Client: A tyrosine on the target's strands lies against two methionines from neighbouring helices of my 87-residue minibinder. The target is a Capsicum late embryogenesis abundant protein, of the kind containing an LEA-2 subgroup domain.

Target sequence: MKGKEMKPILKIVSLQLPKGLEVTNTTMLGNWLLNISITNPNDDYGINFMEQKLVISYENNHLAKDVIGPFRMPKRNSTFVFVNVTTAPETVVNKSILEEAEADRNSDRILIFFVRINMRYEYVYPGYSNQEKMRLYCYDLKVQFGNDPKDKAELIEPEKINYAGTVL

Starting binder: ELDLDLILETAAEEAEELEKASEEDAEDEEDWEEEMDKLMVELVKALKKRVGDDESDEYIEQVMKKLAGMSDEQHIFFLKEVIKQLQ

Predicted starting complex, target first:
């Protein structure tokens, strides 16, 4: 007798910009290193993940995109996924947003980022499968910068990141 | 003062009325994703401004529950209406 399906749990454990974030006249260039934990909380189901999309944004502007997976997870299991992605050189950010980011970084040394993850996965049980798509928004990612824009920057207070997901 | 339940129910009813004429277009997926990301950022800001950080998280969870089961077009319409009512 199988129980009710429970959605996978995704948490951003860490985020680093090893050489900071370069704000140019047109964009925000950085190398983003994320460590992400994914947990299958089900007692009865494995989960097969297909390719998942990850997008990092500042305000309304996409900065970096990556793909996670595919991979499989047994029931009651956790794993870590490491993402290493760079802002595409042709990325364009609204000028007013760039000015705001520089002002905020000069004032507070903190910028707040947004991450969207499109998850596509299948619950698996002998003689049974069911596919599901979930949009997960991770917000309030506070990244702390040094006095020099090229100094390493790191996500602070990862436990205070908020997650909002919906099944499509 | 702020009746989120009423705002969400009204927006959902209006979105439901819209969807019956819907014809999805698969090549618009990237544009839809960008608009959704924009609206989610605006929603988070609007709620935090209206009710503060702590309460905004609970309200966002309720918004996401309402989105479940809606079509792509209904998602966009619903979020726009909720944001409008918060301003």
């Amino acid at each position: 007798m199988k129980g009710k399906e429970m959605k996978p749990i995704l948490k951003i454990v860490s985020l680093q910009l090893p050489k900071g974030l370069e704000v140019t006249n047109t964009t925000m260039l950085g190398n983003w290193l994320l460590n992400i934990s994914i947990t299958n909380p089900n007692d009865d189901y494995g989960i097969n993940f297909m390719e998942q999309k990850l997008v990092i944004s500042y305000e309304n502007n996409h900065l970096a995109k990556d793909v996670i997976g595919p991979f499989r997870m047994p029931k009651r299991n956790s794993t870590f996924v490491f993402v290493n992605v760079t802002t595409a050189p042709e990325t364009v950010v609204n000028k007013s947003i760039l000015e705001e980011a520089e002002a905020d970084r000069n004032s507070d040394r903190i910028l707040i980022f947004f991450v969207r993850i499109n998850m596509r996965y299948e619950y698996v049980y002998p003689g049974y499968s069911n596919q599901e798509k979930m949009r997960l928004y991770c917000y309030d990612l506070k990244v702390q910068f040094g006095n020099d824009p090229k100094d390493k920057a790191e996500l602070i207070e990862p436990e205070k990141i908020n997650y909002a997901g919906t099944v499509l | 003062e702020l009746d989120l339940d009423l705002i969400l129910e009204t927006a959902a009813e209006e979105a439901e009325e819209l969807e019956k004429a819907s014809e999805e277009d698969a090549e618009d997926e990237e544009d839809w994703e960008e608009e959704m990301d924009k609206l989610m950022v605006e929603l988070v800001k609007a709620l935090k401004k209206r009710v503060g950080d702590d309460e905004s998280d609970e309200y966002i969870e309720q918004v996401m529950k309402k989105l479940a089961g809606m079509s792509d077009e209904q998602h966009i319409f619903f979020l726009k209406e909720v944001i409008k009512q918060l301003q």

Consultant: That is the target's Tyr137, flanked by Phe114 and Tyr139, with Arg116 and Arg135 nearby. All structures and binding effects here are computed, not measured. Each design is compared with the incumbent, the best so far. Changed residues belong to the binder, and the partners they touch belong to the target.

Client: Val44 in helix 3 rests against Tyr139. What does Val44Ala do?

Consultant: The modelled interaction gets weaker. Alanine still reaches Tyr139, but probably covers the ring less well. The binder's Asp57 and Met64 also lose hydrogen bonds to Tyr139 and Thr166, respectively.

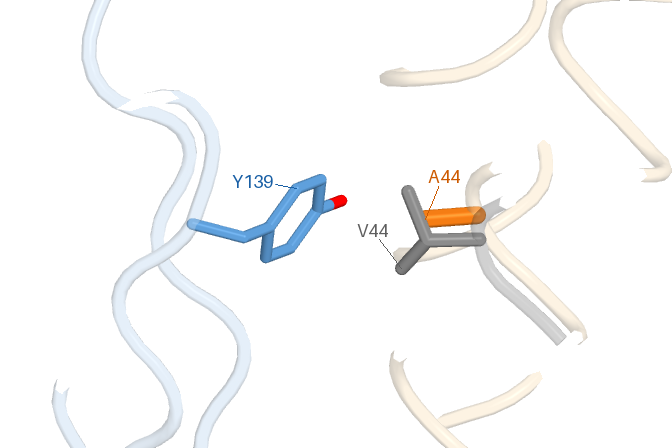
Val44Ala beside Tyr139, with the old side chain gray, the new one orange and target residues blue. Each close-up shows one of several predicted models, with close polar atoms joined by dashes; the text counts only contacts that most of the models share.

Client: Val41, on the same helix, contacts Glu59 and Phe114. What about Val41Thr?

Consultant: Predicted binding is essentially unchanged. Threonine trades those partners for Asn60, with which it forms a hydrogen bond. The polar contact may offset the lost packing.

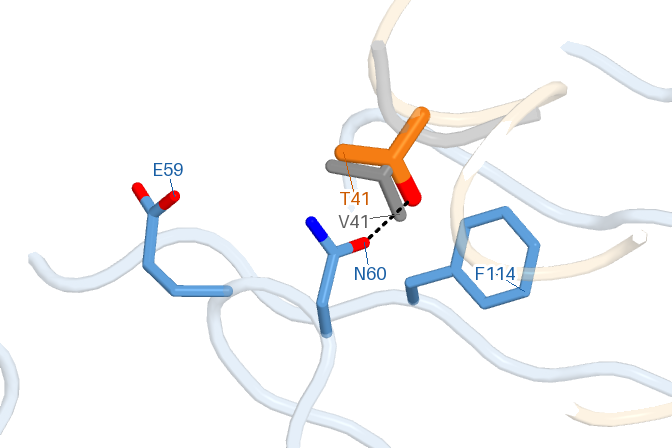
Val41Thr with Glu59, Asn60 and Phe114.

Client: Asp57 in helix 4 hydrogen-bonds to Tyr139 and Asn162 and sits near Asp140. How does Asp57Pro fare?

Consultant: It is predicted to bind better and becomes the incumbent. Proline gives up the hydrogen bonds but still leans on Asn162, and the binder's His75 gains a hydrogen bond to Arg135. Removing a negative charge beside Asp140 probably relieves repulsion, and proline often suits the start of a helix.

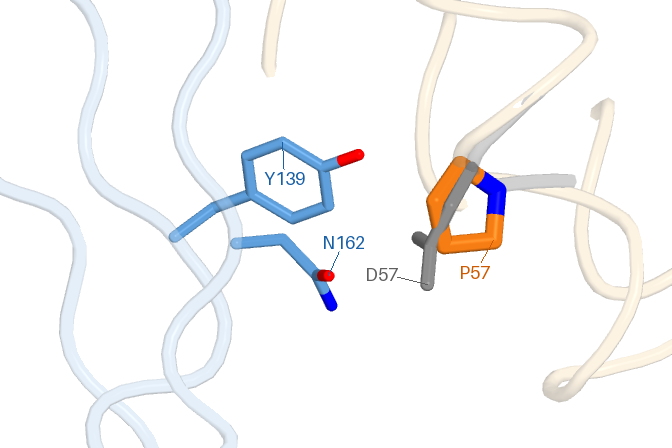
Asp57Pro with Tyr139 and Asn162.

Client: Met40 in helix 3 lies on Phe114 and Tyr137, while Ala68 in a loop only grazes Thr166 and Val167. What if Met40Phe and Ala68Glu come together?

Consultant: The pair is predicted to stabilize the complex, so both join Pro57 in the incumbent. Phe40 settles against Tyr137 and Tyr139, while Glu68 lies along Thr166 and Val167 and hydrogen-bonds to the latter's backbone. The binder's Asp37 also gains packing with Phe114 and Tyr137, though its Met64 loses some near Thr166. Aromatic packing and the new hydrogen bond could each help; their shares cannot be separated.

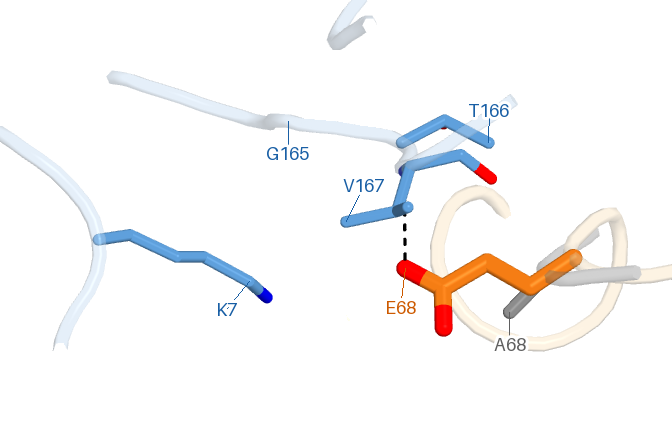
Ala68Glu with Lys7, Gly165, Thr166 and Val167.

Client: Asp37 in helix 3 now forms a salt bridge with Arg116, hydrogen-bonds to His62 and Tyr137, and touches Phe114. What happens with Asp37Gly?

Consultant: Predicted binding is reduced. Glycine keeps only a faint contact with Tyr137, and the binder's Glu68 loses its hydrogen bond to Val167. Losing the carboxylate's polar network is the likely cause, and glycine may also loosen the helix.

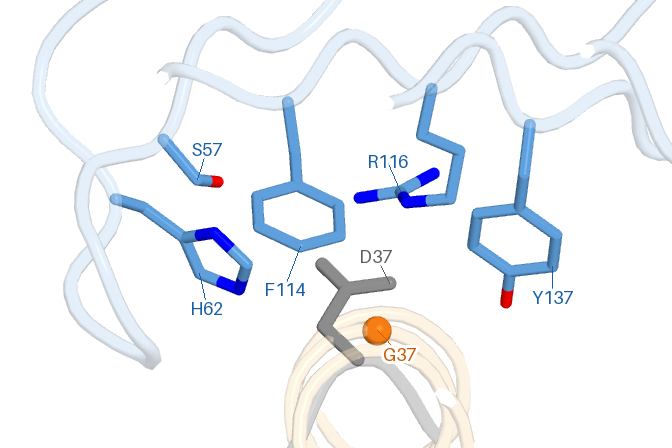
Asp37Gly with Ser57, His62, Phe114, Arg116 and Tyr137.

Client: How about Val41Leu, at the position facing Glu59 and Phe114, with Ser56Ala, where the helix 4 serine has no lasting partner?

Consultant: The predicted effect is neutral. Leucine keeps both partners and adds Asn60, while Ala56 stays out of contact. The extra reach apparently adds little.

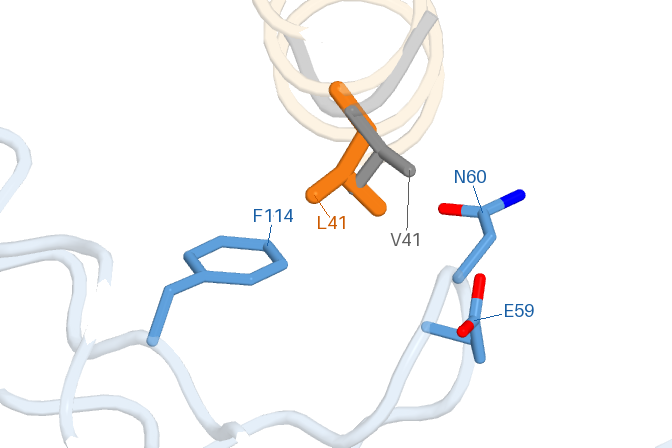
Val41Leu with Glu59, Asn60 and Phe114.

Client: Glu33 in helix 3 makes salt bridges to Arg116 and Arg135 and a hydrogen bond to Asn118. Suppose Glu33Asn accompanies Val41Leu, beside Glu59 and Phe114?

Consultant: The modelled interaction is about as strong as the incumbent's. Asn33 rests on Arg116 and hydrogen-bonds to Asn118 and Arg135, while Leu41 touches Glu59 and Asn60 but leaves Phe114. Neutral hydrogen bonds might be standing in for the salt bridges.

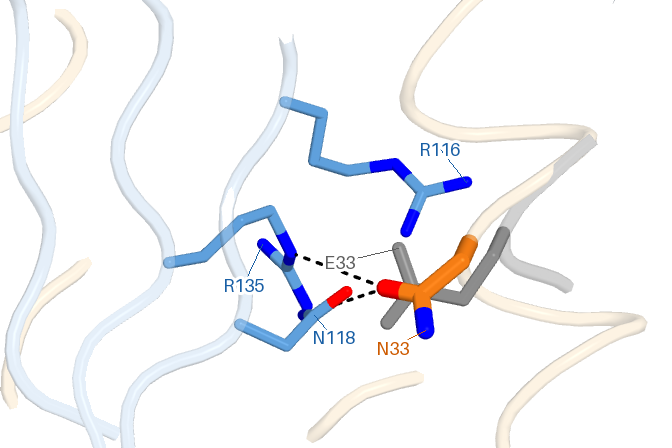
Glu33Asn with Arg116, Asn118 and Arg135.

Client: And Glu33Asn alone, replacing the glutamate that bridges those arginines?

Consultant: Predicted binding holds level. This time asparagine merely lies against Arg116, with no hydrogen bonds, so compensation seems unnecessary. The salt bridges may be worth little because water competes for them.

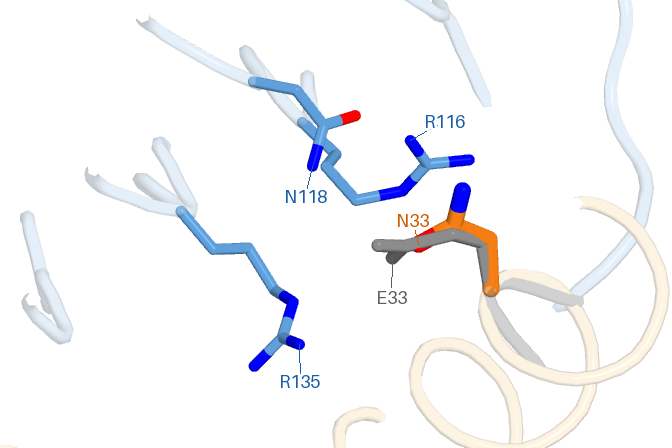
Glu33Asn alone, with Arg116, Asn118 and Arg135.

Client: What of Val41Leu alone, where valine meets Glu59 and Phe114?

Consultant: It is predicted to bind about equally well. Leucine again adds Asn60, and the binder's Met36 and Phe40 pick up contacts with Tyr137 and Ala164, respectively. The contacts do not explain why these additions bring no benefit.

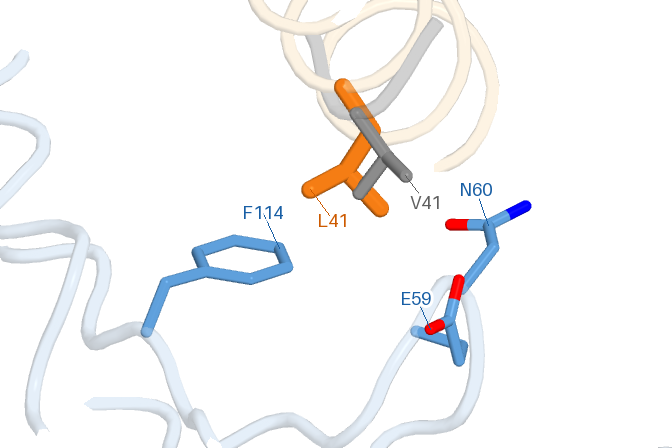
Val41Leu alone, with Glu59, Asn60 and Phe114.

Client: Asp37 bonds to His62, Arg116 and Tyr137, and Ile60 in helix 4 sits on Tyr139. What do Asp37Leu and Ile60Tyr do together?

Consultant: They are predicted to destabilize the complex severely. Leu37 touches Val55, His62, Arg116 and Tyr137 but forms no polar bonds. Tyr60 stays on Tyr139, while the binder's Pro57 leaves Asn162 and its Glu68 leaves Thr166. Losing the carboxylate probably hurts, as with glycine, but the bulky tyrosine may also displace helix 4, so neither change takes sole blame.

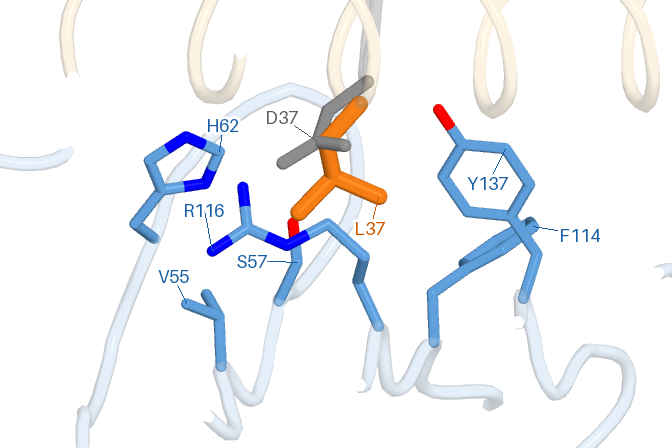
Asp37Leu with Val55, Ser57, His62, Phe114, Arg116 and Tyr137.

Client: Glu33 pairs with the arginines, and Lys38 in helix 3 touches Asn60. What comes of Glu33Trp with Lys38Thr?

Consultant: Predicted binding barely moves. Tryptophan spreads over Arg116, Asn118 and Arg135, and threonine still meets Asn60. An aromatic ring can lie favorably against arginine, though position 33 may simply be tolerant.

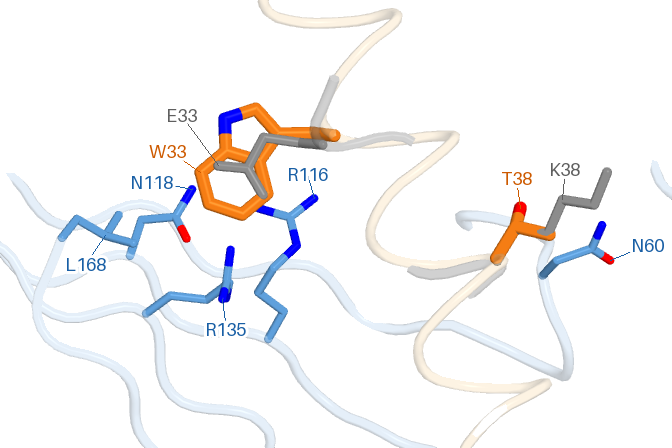
Glu33Trp and Lys38Thr with Asn60, Arg116, Asn118, Arg135 and Leu168.

Client: Glu34 in helix 3 leans on His62. What about Glu34Lys, with Val41Leu next to Glu59 and Phe114?

Consultant: The modelled interaction gets neither stronger nor weaker. Lysine keeps the His62 contact, and leucine extends to Asn60. Tolerating a charge reversal suggests that the contact at 34 owes little to charge.

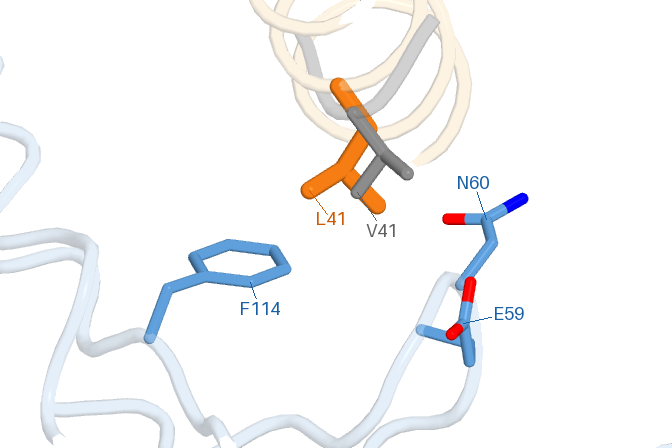
Val41Leu with Glu59, Asn60 and Phe114.

Client: Glu30, also in helix 3, only brushes His62 in the incumbent, while Glu34 rests on it. How do Glu30Asp and Glu34Ala compare?

Consultant: The predicted effect is negligible. Asp30 has no regular partner and Ala34 hardly reaches His62, so this packing appears dispensable.

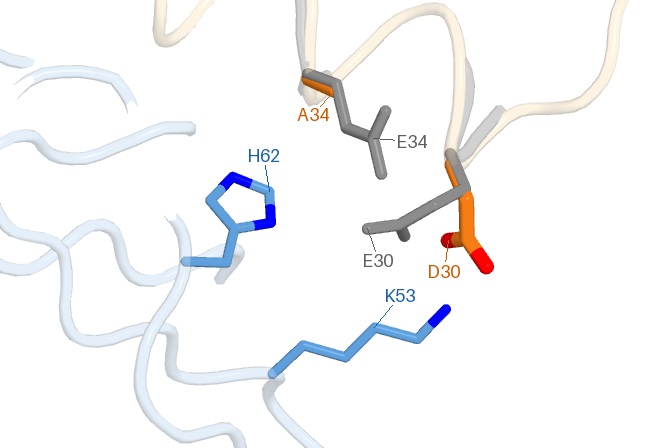
Glu34Ala and Glu30Asp with Lys53 and His62.

Client: Thr10 in helix 1 has no stable target contact. What if Thr10Lys joins Glu33Asn, at the position facing the arginines and Asn118?

Consultant: Predicted binding is effectively the same. Lys10 finds no partner, Asn33 keeps Arg116 and Asn118, and the binder's Asp72 gains a salt bridge with Arg135. Again, the charge at 33 looks optional.

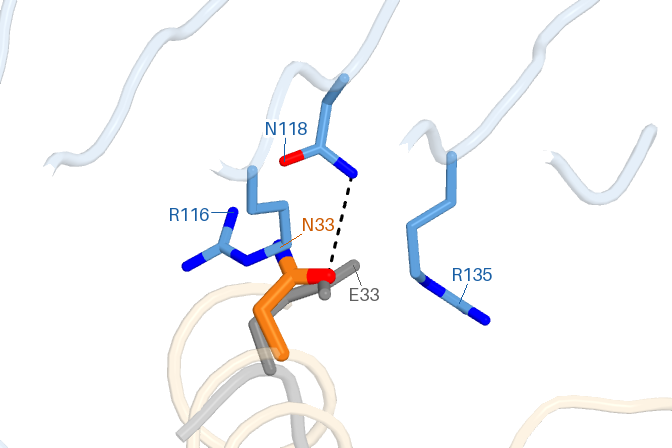
Glu33Asn with Arg116, Asn118 and Arg135.

Client: With Glu34 on His62 and Val41 on Glu59 and Phe114, what do Glu34Leu and Val41Trp bring?

Consultant: That design is predicted to bind much like the incumbent. Both new side chains keep the old partners, although the binder's Lys45 loses its salt bridge with Glu59. Position 41 seems open enough to accept a large ring without rewarding it.

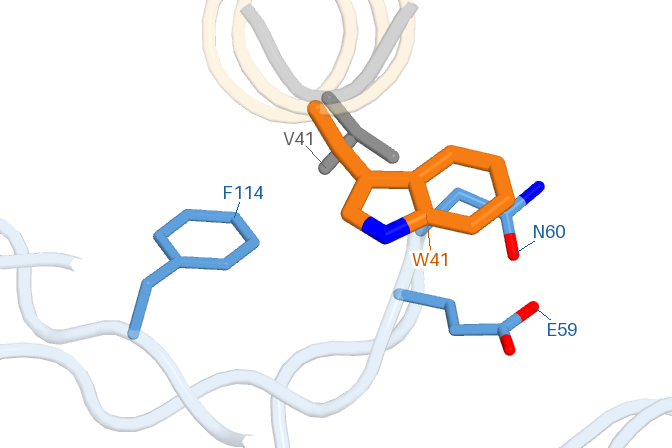
Val41Trp with Glu59, Asn60 and Phe114.

Client: Gln62 in the binder's helix 4 makes no consistent target contact. Does Gln62Glu matter?

Consultant: Predicted binding is unchanged. Glutamate finds no partner either, so its charge is probably too remote to count.

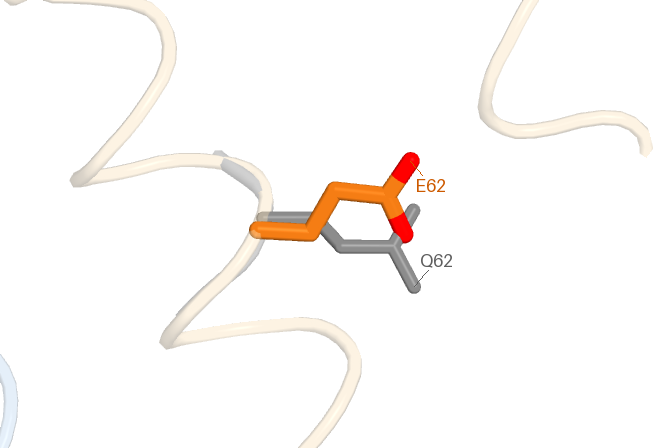
Gln62Glu, with no target residue near enough to draw.

Client: Trp32 in helix 3 touches Arg135 in the starting design but has no steady partner in the incumbent. What about Trp32Lys?

Consultant: The modelled interaction stays comparable. Lysine also remains clear of the target, which likely explains the tolerance, even though the binder's Asp37 slips off Phe114.

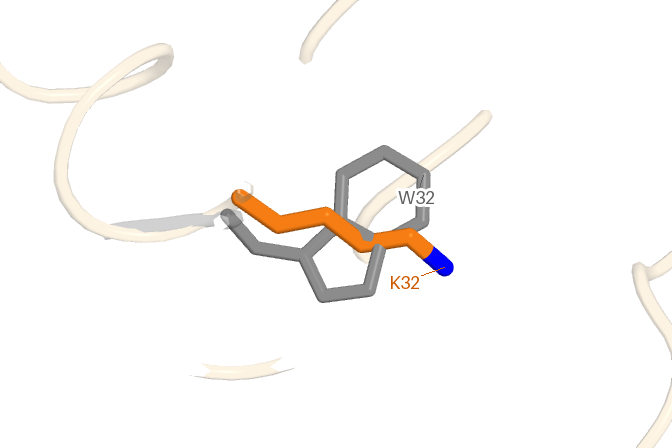
Trp32Lys, with no target residue near enough to draw.

Client: Glu30 skims His62 and Glu34 lies against it. What happens with Glu30Tyr and Glu34Val?

Consultant: The predicted effect is neither positive nor negative. Tyrosine makes no persistent contact and valine only grazes His62, consistent with both positions being peripheral.

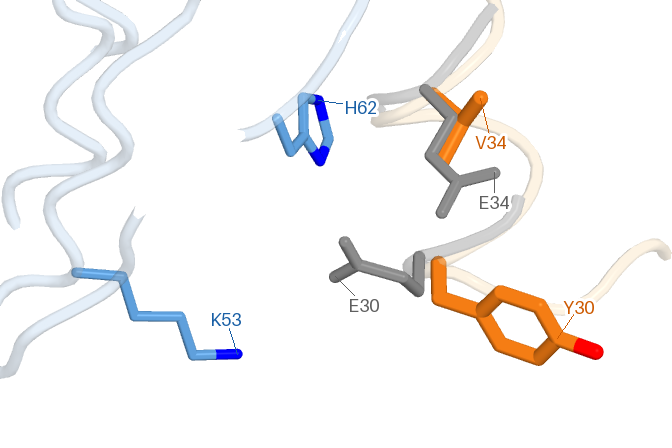
Glu30Tyr and Glu34Val with Lys53 and His62.

Client: Which design is best overall?

Consultant: The incumbent carrying Met40Phe, Asp57Pro and Ala68Glu. It is predicted to bind better than the starting design, and its interface is modelled with confidence.

Final binder: ELDLDLILETAAEEAEELEKASEEDAEDEEDWEEEMDKLFVELVKALKKRVGDDESPEYIEQVMKKLEGMSDEQHIFFLKEVIKQLQ

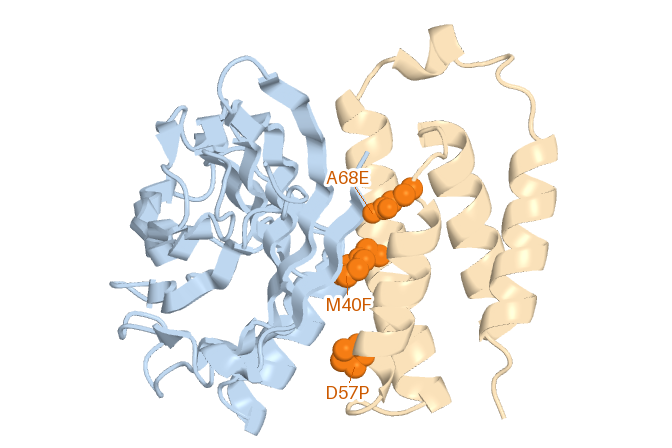
The whole final complex, with the target pale blue, the binder pale orange and side chains that differ from the start as orange spheres.

Client: So what does this target want from a binder?

Consultant: The predictions favor nonpolar cover for the target's Tyr137 and Tyr139, supplied by the binder's Phe40, Val44, Ile60 and Met64. Beside that patch they favor aspartate at 37, bonded to His62, Arg116 and Tyr137, and uncharged proline at 57, near Asp140. Glutamate at 68, reaching the Val167 backbone, is favored in combination with Phe40.

Binder positions 30, 33, 34 and 41 accept varied side chains without predicted gain. The predictions argue against shrinking Val44 to alanine, placing aspartate at 57 near the target's Asp140, or stripping the carboxylate from 37, especially when leucine there is combined with tyrosine at 60.